Single replacements in a minibinder against Endozoicomonas avidin

The target is avidin from Endozoicomonas.

Target sequence: MAVAQNCSNPIGIWKTSSGARLDIREINPDTGQIVVSFKSPENLFQDGPHMGTGYLGNASLPATSGSELPASTLSFTVKWPDQSISSWNGYCELKKEVPTITSLWLWVRPDVNKFIEHFNTGHTIFTPYRENRGKEPSPSPGK

Starting binder sequence: SDPIVELAKKQLKDLKEELGVSIDLEEVFREAGLDKDKIFQSIKDLYEFLKNEMRYTGSFSAEAEELFRELTKTYNKYKKRYEKWRKSQ

The two are predicted to dock like this:
Amino acid sequence: MAVAQNCSNPIGIWKTSSGARLDIREINPDTGQIVVSFKSPENLFQDGPHMGTGYLGNASLPATSGSELPASTLSFTVKWPDQSISSWNGYCELKKEVPTITSLWLWVRPDVNKFIEHFNTGHTIFTPYRENRGKEPSPSPGK
Amino acid sequence: SDPIVELAKKQLKDLKEELGVSIDLEEVFREAGLDKDKIFQSIKDLYEFLKNEMRYTGSFSAEAEELFRELTKTYNKYKKRYEKWRKSQ
């Protein structure tokens, strides 16, 4: 029985509902620095993965809290070939026993025109990639 | 609703109001008084923006994906019609 990634050790591949993939590749245990790669949804885009860096906050503190389980926190940033940058800032928690990263993203473009601004924001949910492989379908919203 | 779908609708509405044109691409080329270079550039800029937001954030729904596939087909048709029109100038 394989154990999926968890919020305390999120190493591994995560996905969005759109098919984008986040690979959390390395965690520095002393600093919390992470190395990631991000791959755009293959259904629509033929891009190879792009490397990024960020941080993982330690979620082990107040694990015994009676009101809510603490979430881990994380951030990461990717620079794109067009010199724009995406950054994600979020938290990881169990939702119905599935480790789930909830993030806000900021996509910043160097070029603007009268219809398009520098700052663009939104939300992305990441769930474990392996969670959907080799298992019976669950009644979860995504499947 | 999907933020990308809502953004696309808003920007298409704003473009339509500014330029006084329908989204119907065949109608654009029938209208003699329209600045077709400006219209094409605006559509191209919007298309590239929506594409790269989806590409670089990975944040969109199945509805947004379907809309983008339709927009890509429409953009490609418009581009071909625009290029043909440009040659005839």

None of these binders has been made or assayed; the structures and the effects on binding are all computed predictions.

Candidate 1. What the binder replacement Gly58→Asp produces is much weaker predicted binding than the reference, meaning the best design so far, here the starting sequence. Gly58 sits in the loop after helix 3, where its backbone hydrogen bonds to target Thr16 and Ser18. With aspartate, the binder cannot be placed reliably, so there are no new contacts to read. Glycine takes little room and allows backbone angles that other residues resist, and either property could matter here.

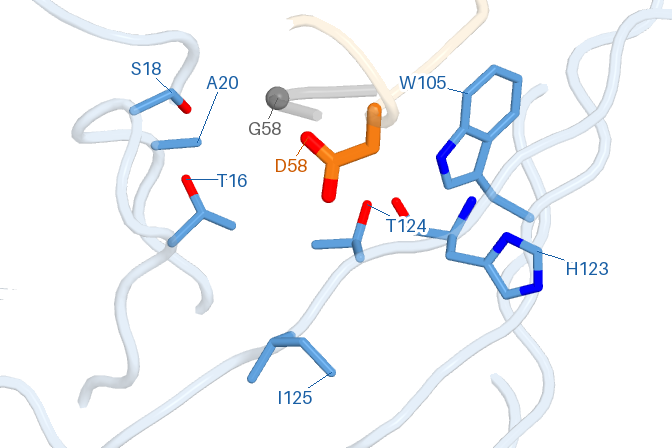
Gly58→Asp laid onto the earlier design's pose near target Thr16, Ser18 and Trp105, with the old side chain in gray, the new one in orange and target residues in blue. Throughout, dashed lines are the polar contacts of just the one model drawn; only those that persist from model to model count as bonds in the text.

Candidate 2. The prediction for Tyr56→Leu reads: probably a worse binder. Tyr56, on helix 3, lies against target Trp80 and Trp107 and makes a backbone hydrogen bond to target Ser86. The leucine variant gives no trustworthy bound arrangement. Leucine is hydrophobic but shorter and has no flat ring, so I suspect that these tryptophans need a matching shape as well as a greasy partner.

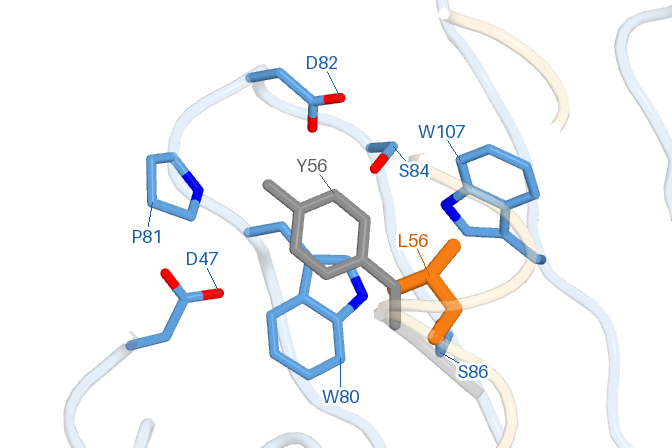
Tyr56→Leu laid onto the earlier design's pose, with target Trp80, Ser86 and Trp107.

Candidate 3. Carrying Thr57→Ile, the binder is predicted to bind far worse than the reference. Thr57 ends helix 3 and rests against target Trp105 and Trp107. Isoleucine keeps the branched shape and might seem a natural partner for tryptophans, yet the complex no longer has a dependable geometry. The extra bulk may not fit, or the threonine hydroxyl may help organize the end of the helix.

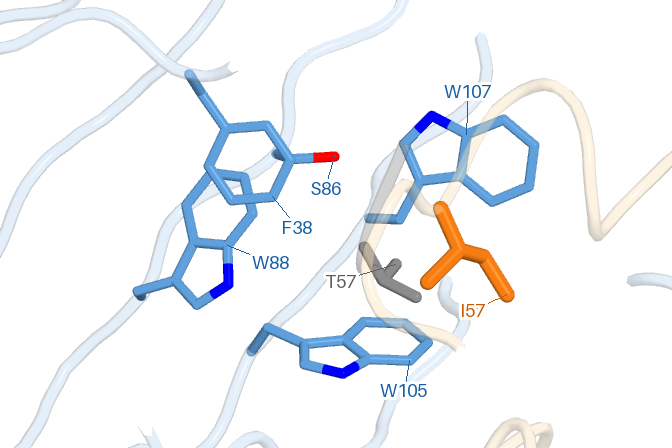
Thr57→Ile with target Trp88, Trp105 and Trp107.

Candidate 4. What Arg55→Phe produces at this target is a large drop in predicted affinity. Arg55 does several jobs from helix 3: its backbone hydrogen bonds to target Ser40, while its side chain lies along target Phe45 and forms a salt bridge with target Asp47. Where the phenylalanine variant sits is uncertain. A ring could in principle meet Phe45, but it cannot supply the charge pairing, which is a plausible part of the loss.

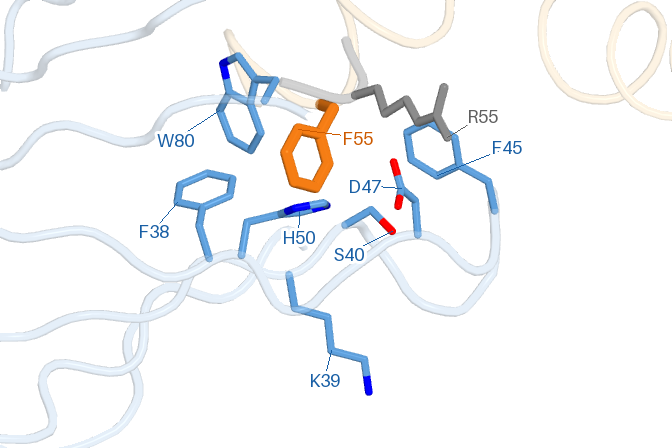
Arg55→Phe with target Ser40, Phe45 and Asp47.

Candidate 5. For Gly58→Val, the computed verdict is probably a much worse binder. As with aspartate, no reliable complex emerges, so the backbone bonds to target Thr16 and Ser18 cannot be followed. A charged and a nonpolar side chain have now both fared badly, which suggests that the trouble is having a side chain here at all. The starting design remains the reference.

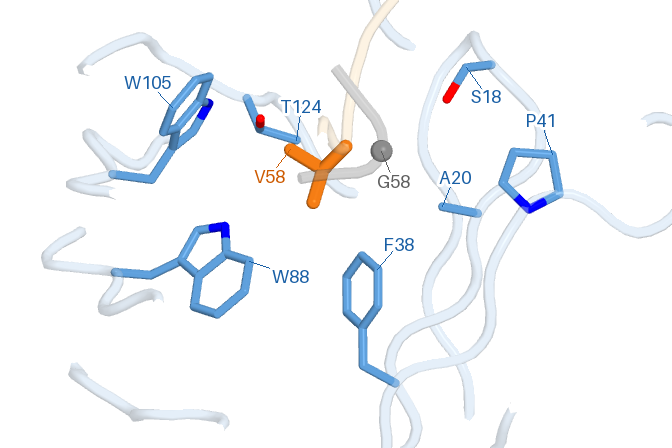
Gly58→Val with target Ser18, Ala20, Phe38 and Trp105.

Candidate 6. Carrying Glu53→Arg, the binder is expected to bind far better than the reference. This helix 3 position touches target Trp105 and Trp107 both before and after, and elsewhere binder Glu65 gains a hydrogen bond to target Asn43. Since the partners at position 53 are unchanged, the likely explanation is chemical. The electron-rich face of a tryptophan suits a positive guanidinium group, through a cation-pi interaction, much better than it suits a carboxylate. Arg53 is carried forward in the new reference.

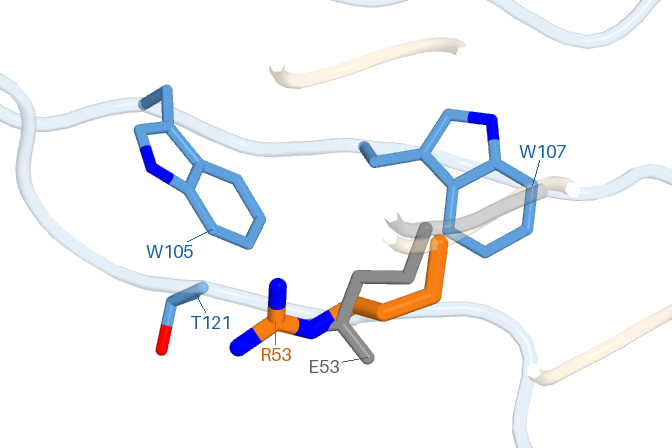
Glu53→Arg with target Trp105, Trp107 and Thr121.

Candidate 7. What Ser59→Asp produces is tighter predicted binding. In the loop after helix 3, aspartate keeps serine's hydrogen bond and packing with target Trp105 but gives up a bond to the backbone of target His123. A carboxylate may be the stronger acceptor for the tryptophan NH. There is also a distant shift: helix 1 residues Gln11, Asp14 and Glu18 lose contacts with target Lys114 and Phe115, while on helix 2, Glu27 and Val28 meet Phe115 and Glu31 meets Lys114. Either effect could contribute. The reference now carries both Arg53 and Asp59.

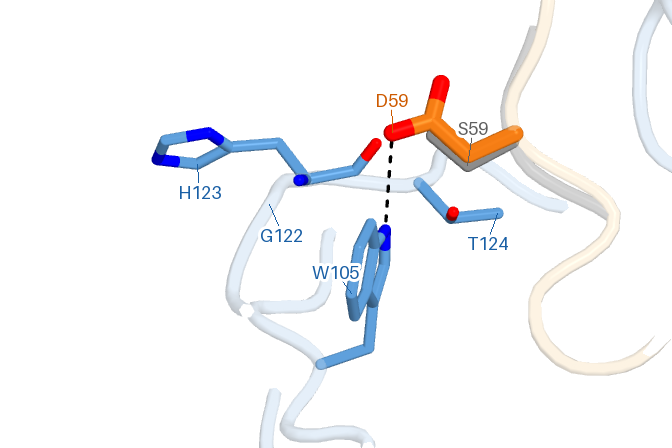
Ser59→Asp with target Trp105, His123 and Thr124.

Candidate 8. The prediction on Tyr56→Trp: probably a worse binder. The larger ring keeps target Trp80 and Trp107 as partners and also reaches target Pro81, but the neighboring binder residue Thr57 loses its contact with Trp107. My reading is that the added bulk disturbs the fit next door. With leucine also unfavorable, tyrosine looks close to the size and shape this site accepts.

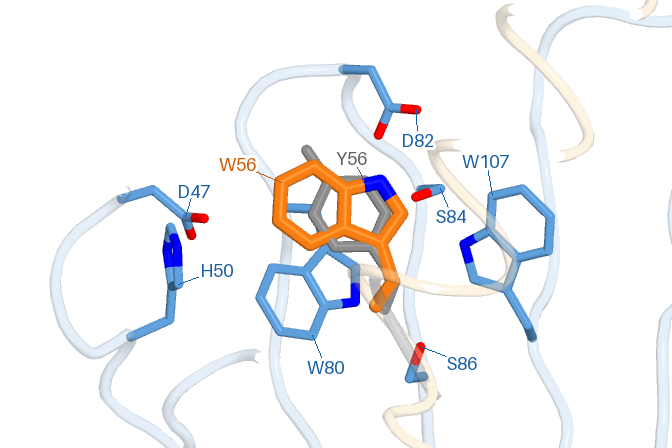
Tyr56→Trp with target Trp80, Ser86 and Trp107.

Candidate 9. Carrying Leu46→Met, the binder is modelled as binding far worse than the reference. Leu46, on helix 3, only grazes target Ile116, whereas methionine reaches target Phe115. Binder Asp14 also meets Phe115, but Glu27, Val28 and Glu31 lose their packing against the target's Lys114 and Phe115. The new direct contact seems to come at the price of a more useful arrangement of helix 2.

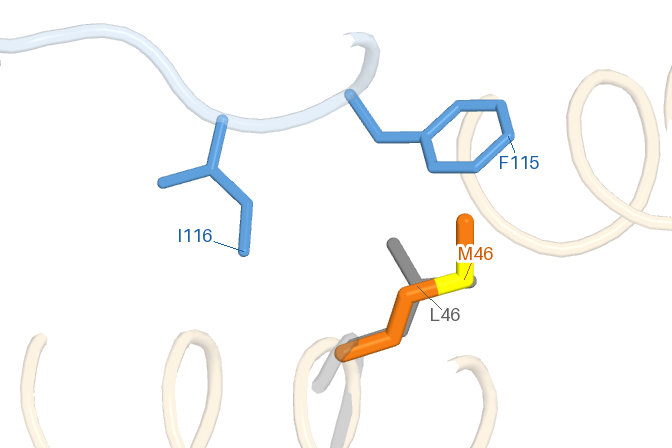
Leu46→Met with target Phe115 and Ile116.

Candidate 10. What Phe49→Lys produces is a steep fall in predicted binding. From helix 3, Phe49 nestles among target Trp107, Arg109, Ile116 and Asn120, and lysine retains only Ile116. A thin, flexible chain presumably cannot fill the space of the ring, and its charge may be unwelcome near Arg109. The benefit of a cation at position 53 evidently does not extend to every position near Trp107.

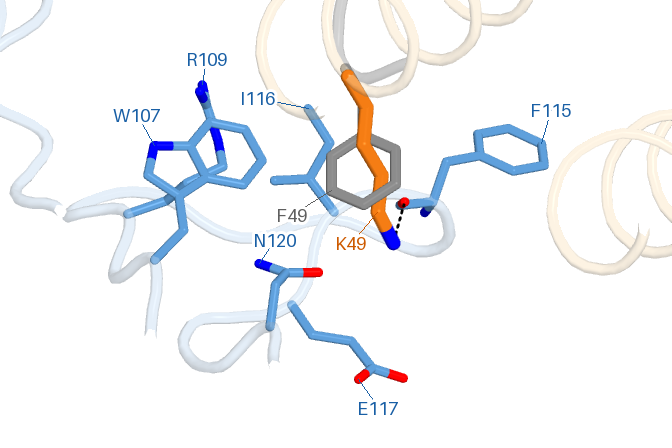
Phe49→Lys with target Trp107, Arg109, Ile116 and Asn120.

Candidate 11. For Phe60→Ala, the computed verdict is probably a neutral change. The loop residue Phe60 contacts target Ser18, Pro41, Leu44 and Phe45, while alanine merely brushes target Ser17 and Ser18. Meanwhile binder Met54 picks up target Leu44, and binder Thr57 gains a backbone hydrogen bond to target Thr124. These gains may offset the missing ring, so a residue with many neighbors is not necessarily essential. The reference keeps Phe60.

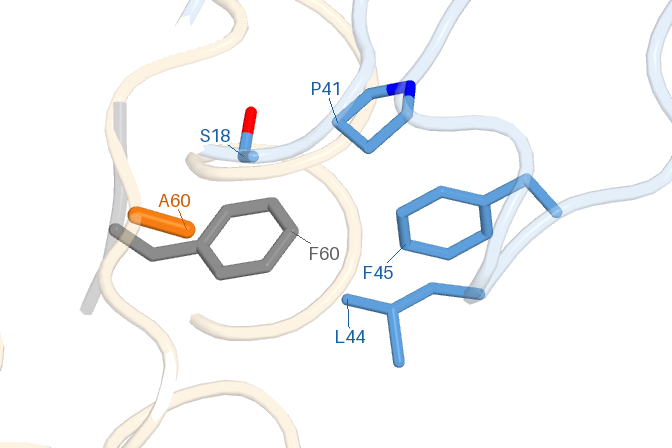
Phe60→Ala with target Ser18, Pro41, Leu44 and Phe45.

Candidate 12. Carrying Asp45→Pro, the binder is predicted to bind much like the reference. Asp45 makes only glancing contact with target Asn113 and Ile116, and proline just skims Ile116, so little is at stake at the interface. Proline often disrupts a helix, but this part of helix 3 appears to accommodate it. The replacement is not carried forward.

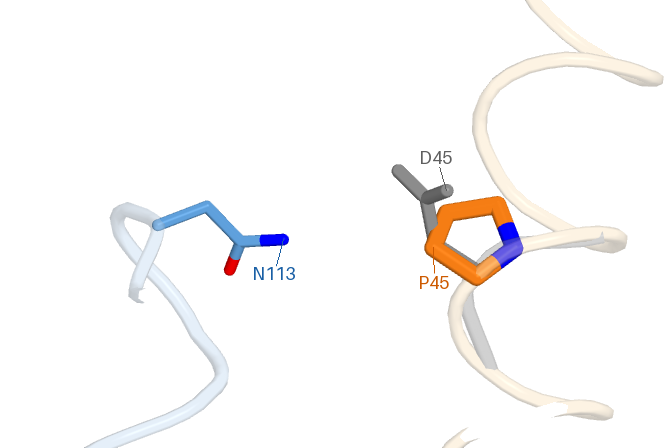
Asp45→Pro with target Asn113.

Candidate 13. What Arg53→Trp produces is much weaker computed binding. Tryptophan still lies against target Trp105 and Trp107 and adds target Asn120, but it has no positive charge to offer those rings. Helix 2 also loses its packing with target Lys114 and Phe115, as binder Gln11, Asp14 and Leu15 on helix 1 take up Phe115. The result fits the idea that charge matters more than contact area at position 53, although the distant shift may share the blame.

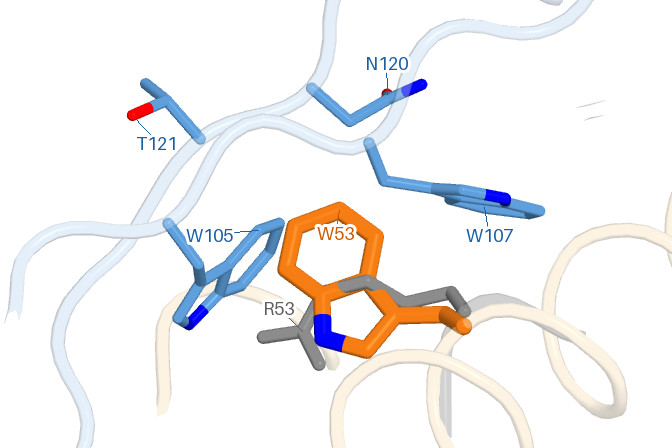
Arg53→Trp with target Trp105, Trp107 and Asn120.

Candidate 14. The prediction for Phe68→Ala reads: probably a far worse binder. Phe68, on helix 4, covers the hydrophobic target loop residues Leu44 and Phe45. Alanine makes no lasting contact with the target, and binder Glu31 also comes away from target Lys114 and Phe115. Binder Phe60 touches the same Leu44 and Phe45 and could be trimmed at no apparent cost, so Phe68 seems to be the ring that this patch depends on.

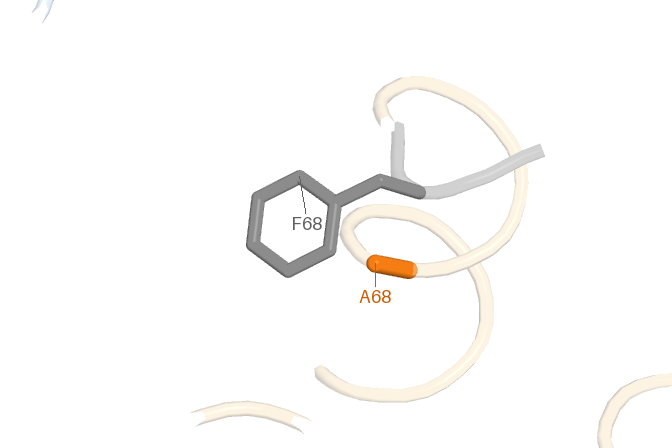
Phe68→Ala with the old binder laid onto the new pose, where no target residue is near enough to be drawn.

Candidate 15. Carrying Leu46→Ile, the binder is expected to bind about as well as the reference. Leucine's faint touch on target Ile116 disappears, and isoleucine finds no steady partner on the target. Direct contact from position 46 therefore looks dispensable, which supports reading the methionine result as a disturbance of its surroundings. Leu46 stays.

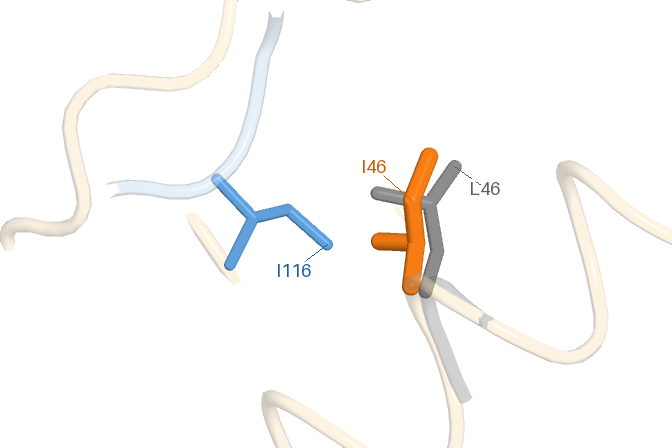
Leu46→Ile with target Ile116.

Candidate 16. What Arg53→Tyr produces is a large loss of predicted affinity. Tyrosine keeps the contacts with target Trp105 and Trp107. However, the helix 2 packing with target Lys114 and Phe115 is lost again, and binder Gln11 bonds to the backbone of Phe115. Glutamate, tryptophan and tyrosine all touch the same target rings and all fall well short of arginine, which points to its cationic group as the useful feature.

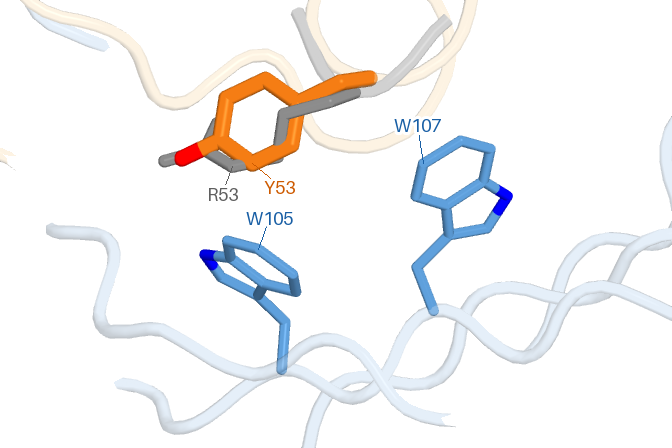
Arg53→Tyr with target Trp105 and Trp107.

Candidate 17. For Phe68→Tyr, the computed verdict is probably a worse binder. The ring still meets target Leu44 and Phe45, and the penalty is smaller than with alanine. Helix 2 gives up its packing with target Lys114 and Phe115, while binder Gln11, Asp14 and Leu15 engage Phe115. The added hydroxyl may be costly to bury against a nonpolar patch, though the local contacts alone do not explain the loss.

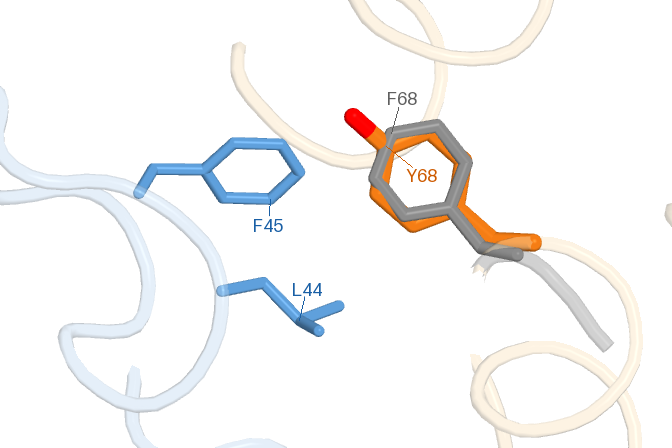
Phe68→Tyr with target Leu44 and Phe45.

Candidate 18. Carrying Asp59→Val, the binder is predicted to bind worse than the reference. Valine touches target Thr124 but loses both the hydrogen bond and the packing with target Trp105. Serine and aspartate each offer that tryptophan a side-chain oxygen and valine has none, so this loop position appears to call for a hydrogen bond acceptor.

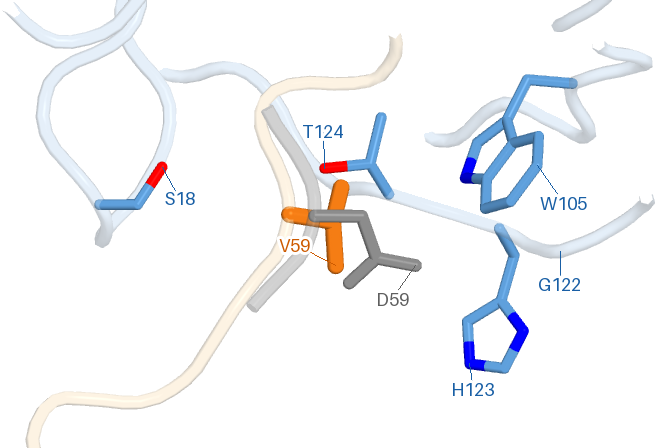
Asp59→Val with target Trp105, His123 and Thr124.

Candidate 19. What Arg55→Lys produces is far weaker predicted binding. Lysine preserves the backbone bond to target Ser40, the contact with target Phe45 and the salt bridge with target Asp47, so the local contacts do not account for the drop. Farther away, helix 2 loses its packing with target Lys114 and Phe115, and binder Gln11, Asp14 and Glu18 meet Phe115. Taken with the phenylalanine result, this suggests that position 55 needs arginine's reach or flat guanidinium group, and that charge alone is not enough. Arg55 stays.

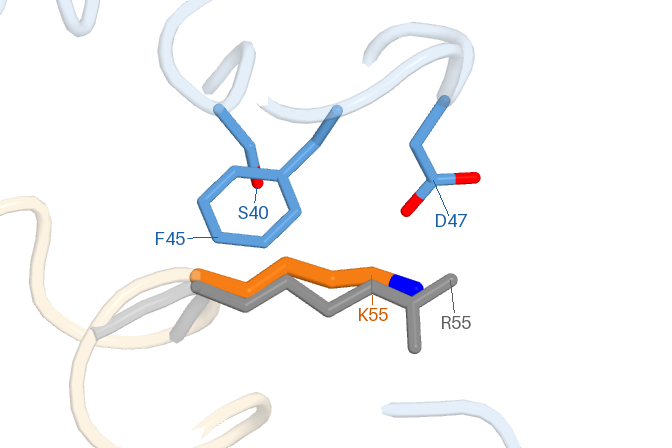
Arg55→Lys with target Ser40, Phe45 and Asp47.

The best design overall is candidate 7, which combines Glu53→Arg and Ser59→Asp. It is predicted to bind far better than the starting design, and its interface is modelled with confidence.

Final binder sequence: SDPIVELAKKQLKDLKEELGVSIDLEEVFREAGLDKDKIFQSIKDLYEFLKNRMRYTGDFSAEAEELFRELTKTYNKYKKRYEKWRKSQ

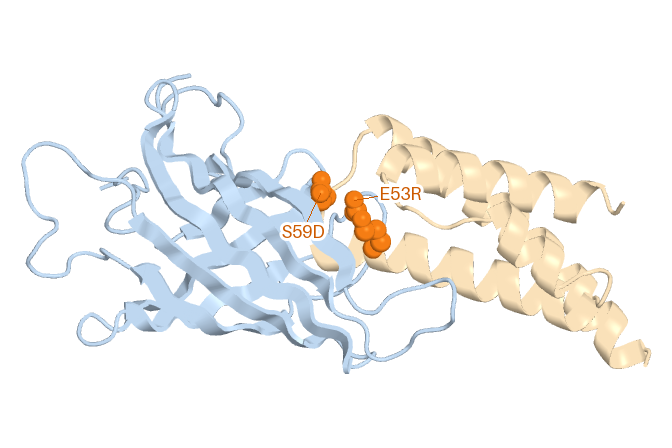
The whole final complex, with the target in pale blue, the binder in pale orange and the side chains from Glu53→Arg and Ser59→Asp as orange spheres.

For this target, the predictions favor an interface built on binder helix 3 and the loop after it, facing target Trp80, Trp105 and Trp107. They favor arginine at binder position 53 against Trp105 and Trp107, and an acceptor at 59, preferably aspartate, for Trp105. Around these, the preferred binder residues are Phe49 for broad hydrophobic packing, Arg55 for target Phe45 and Asp47, Tyr56 and the small Thr57 against the tryptophans, and Gly58 where the backbone meets target Ser18. On helix 4, Phe68 is the favored cover for target Leu44 and Phe45.

The predictions also favor keeping binder Glu27, Val28 and Glu31 against target Lys114 and Phe115. Every candidate that loses this packing fares worse, though no replacement tests those residues directly. There is room for variation in the binder at positions 45, 46 and 60, where proline, isoleucine and alanine, respectively, are each about neutral. The changes to avoid are a side chain at 58, an acidic or aromatic residue at 53, lysine at 49, methionine at 46, valine at 59, and a smaller or larger hydrophobic residue at 56. Even the modest-looking Arg55→Lys, Thr57→Ile and Phe68→Tyr are predicted to weaken binding.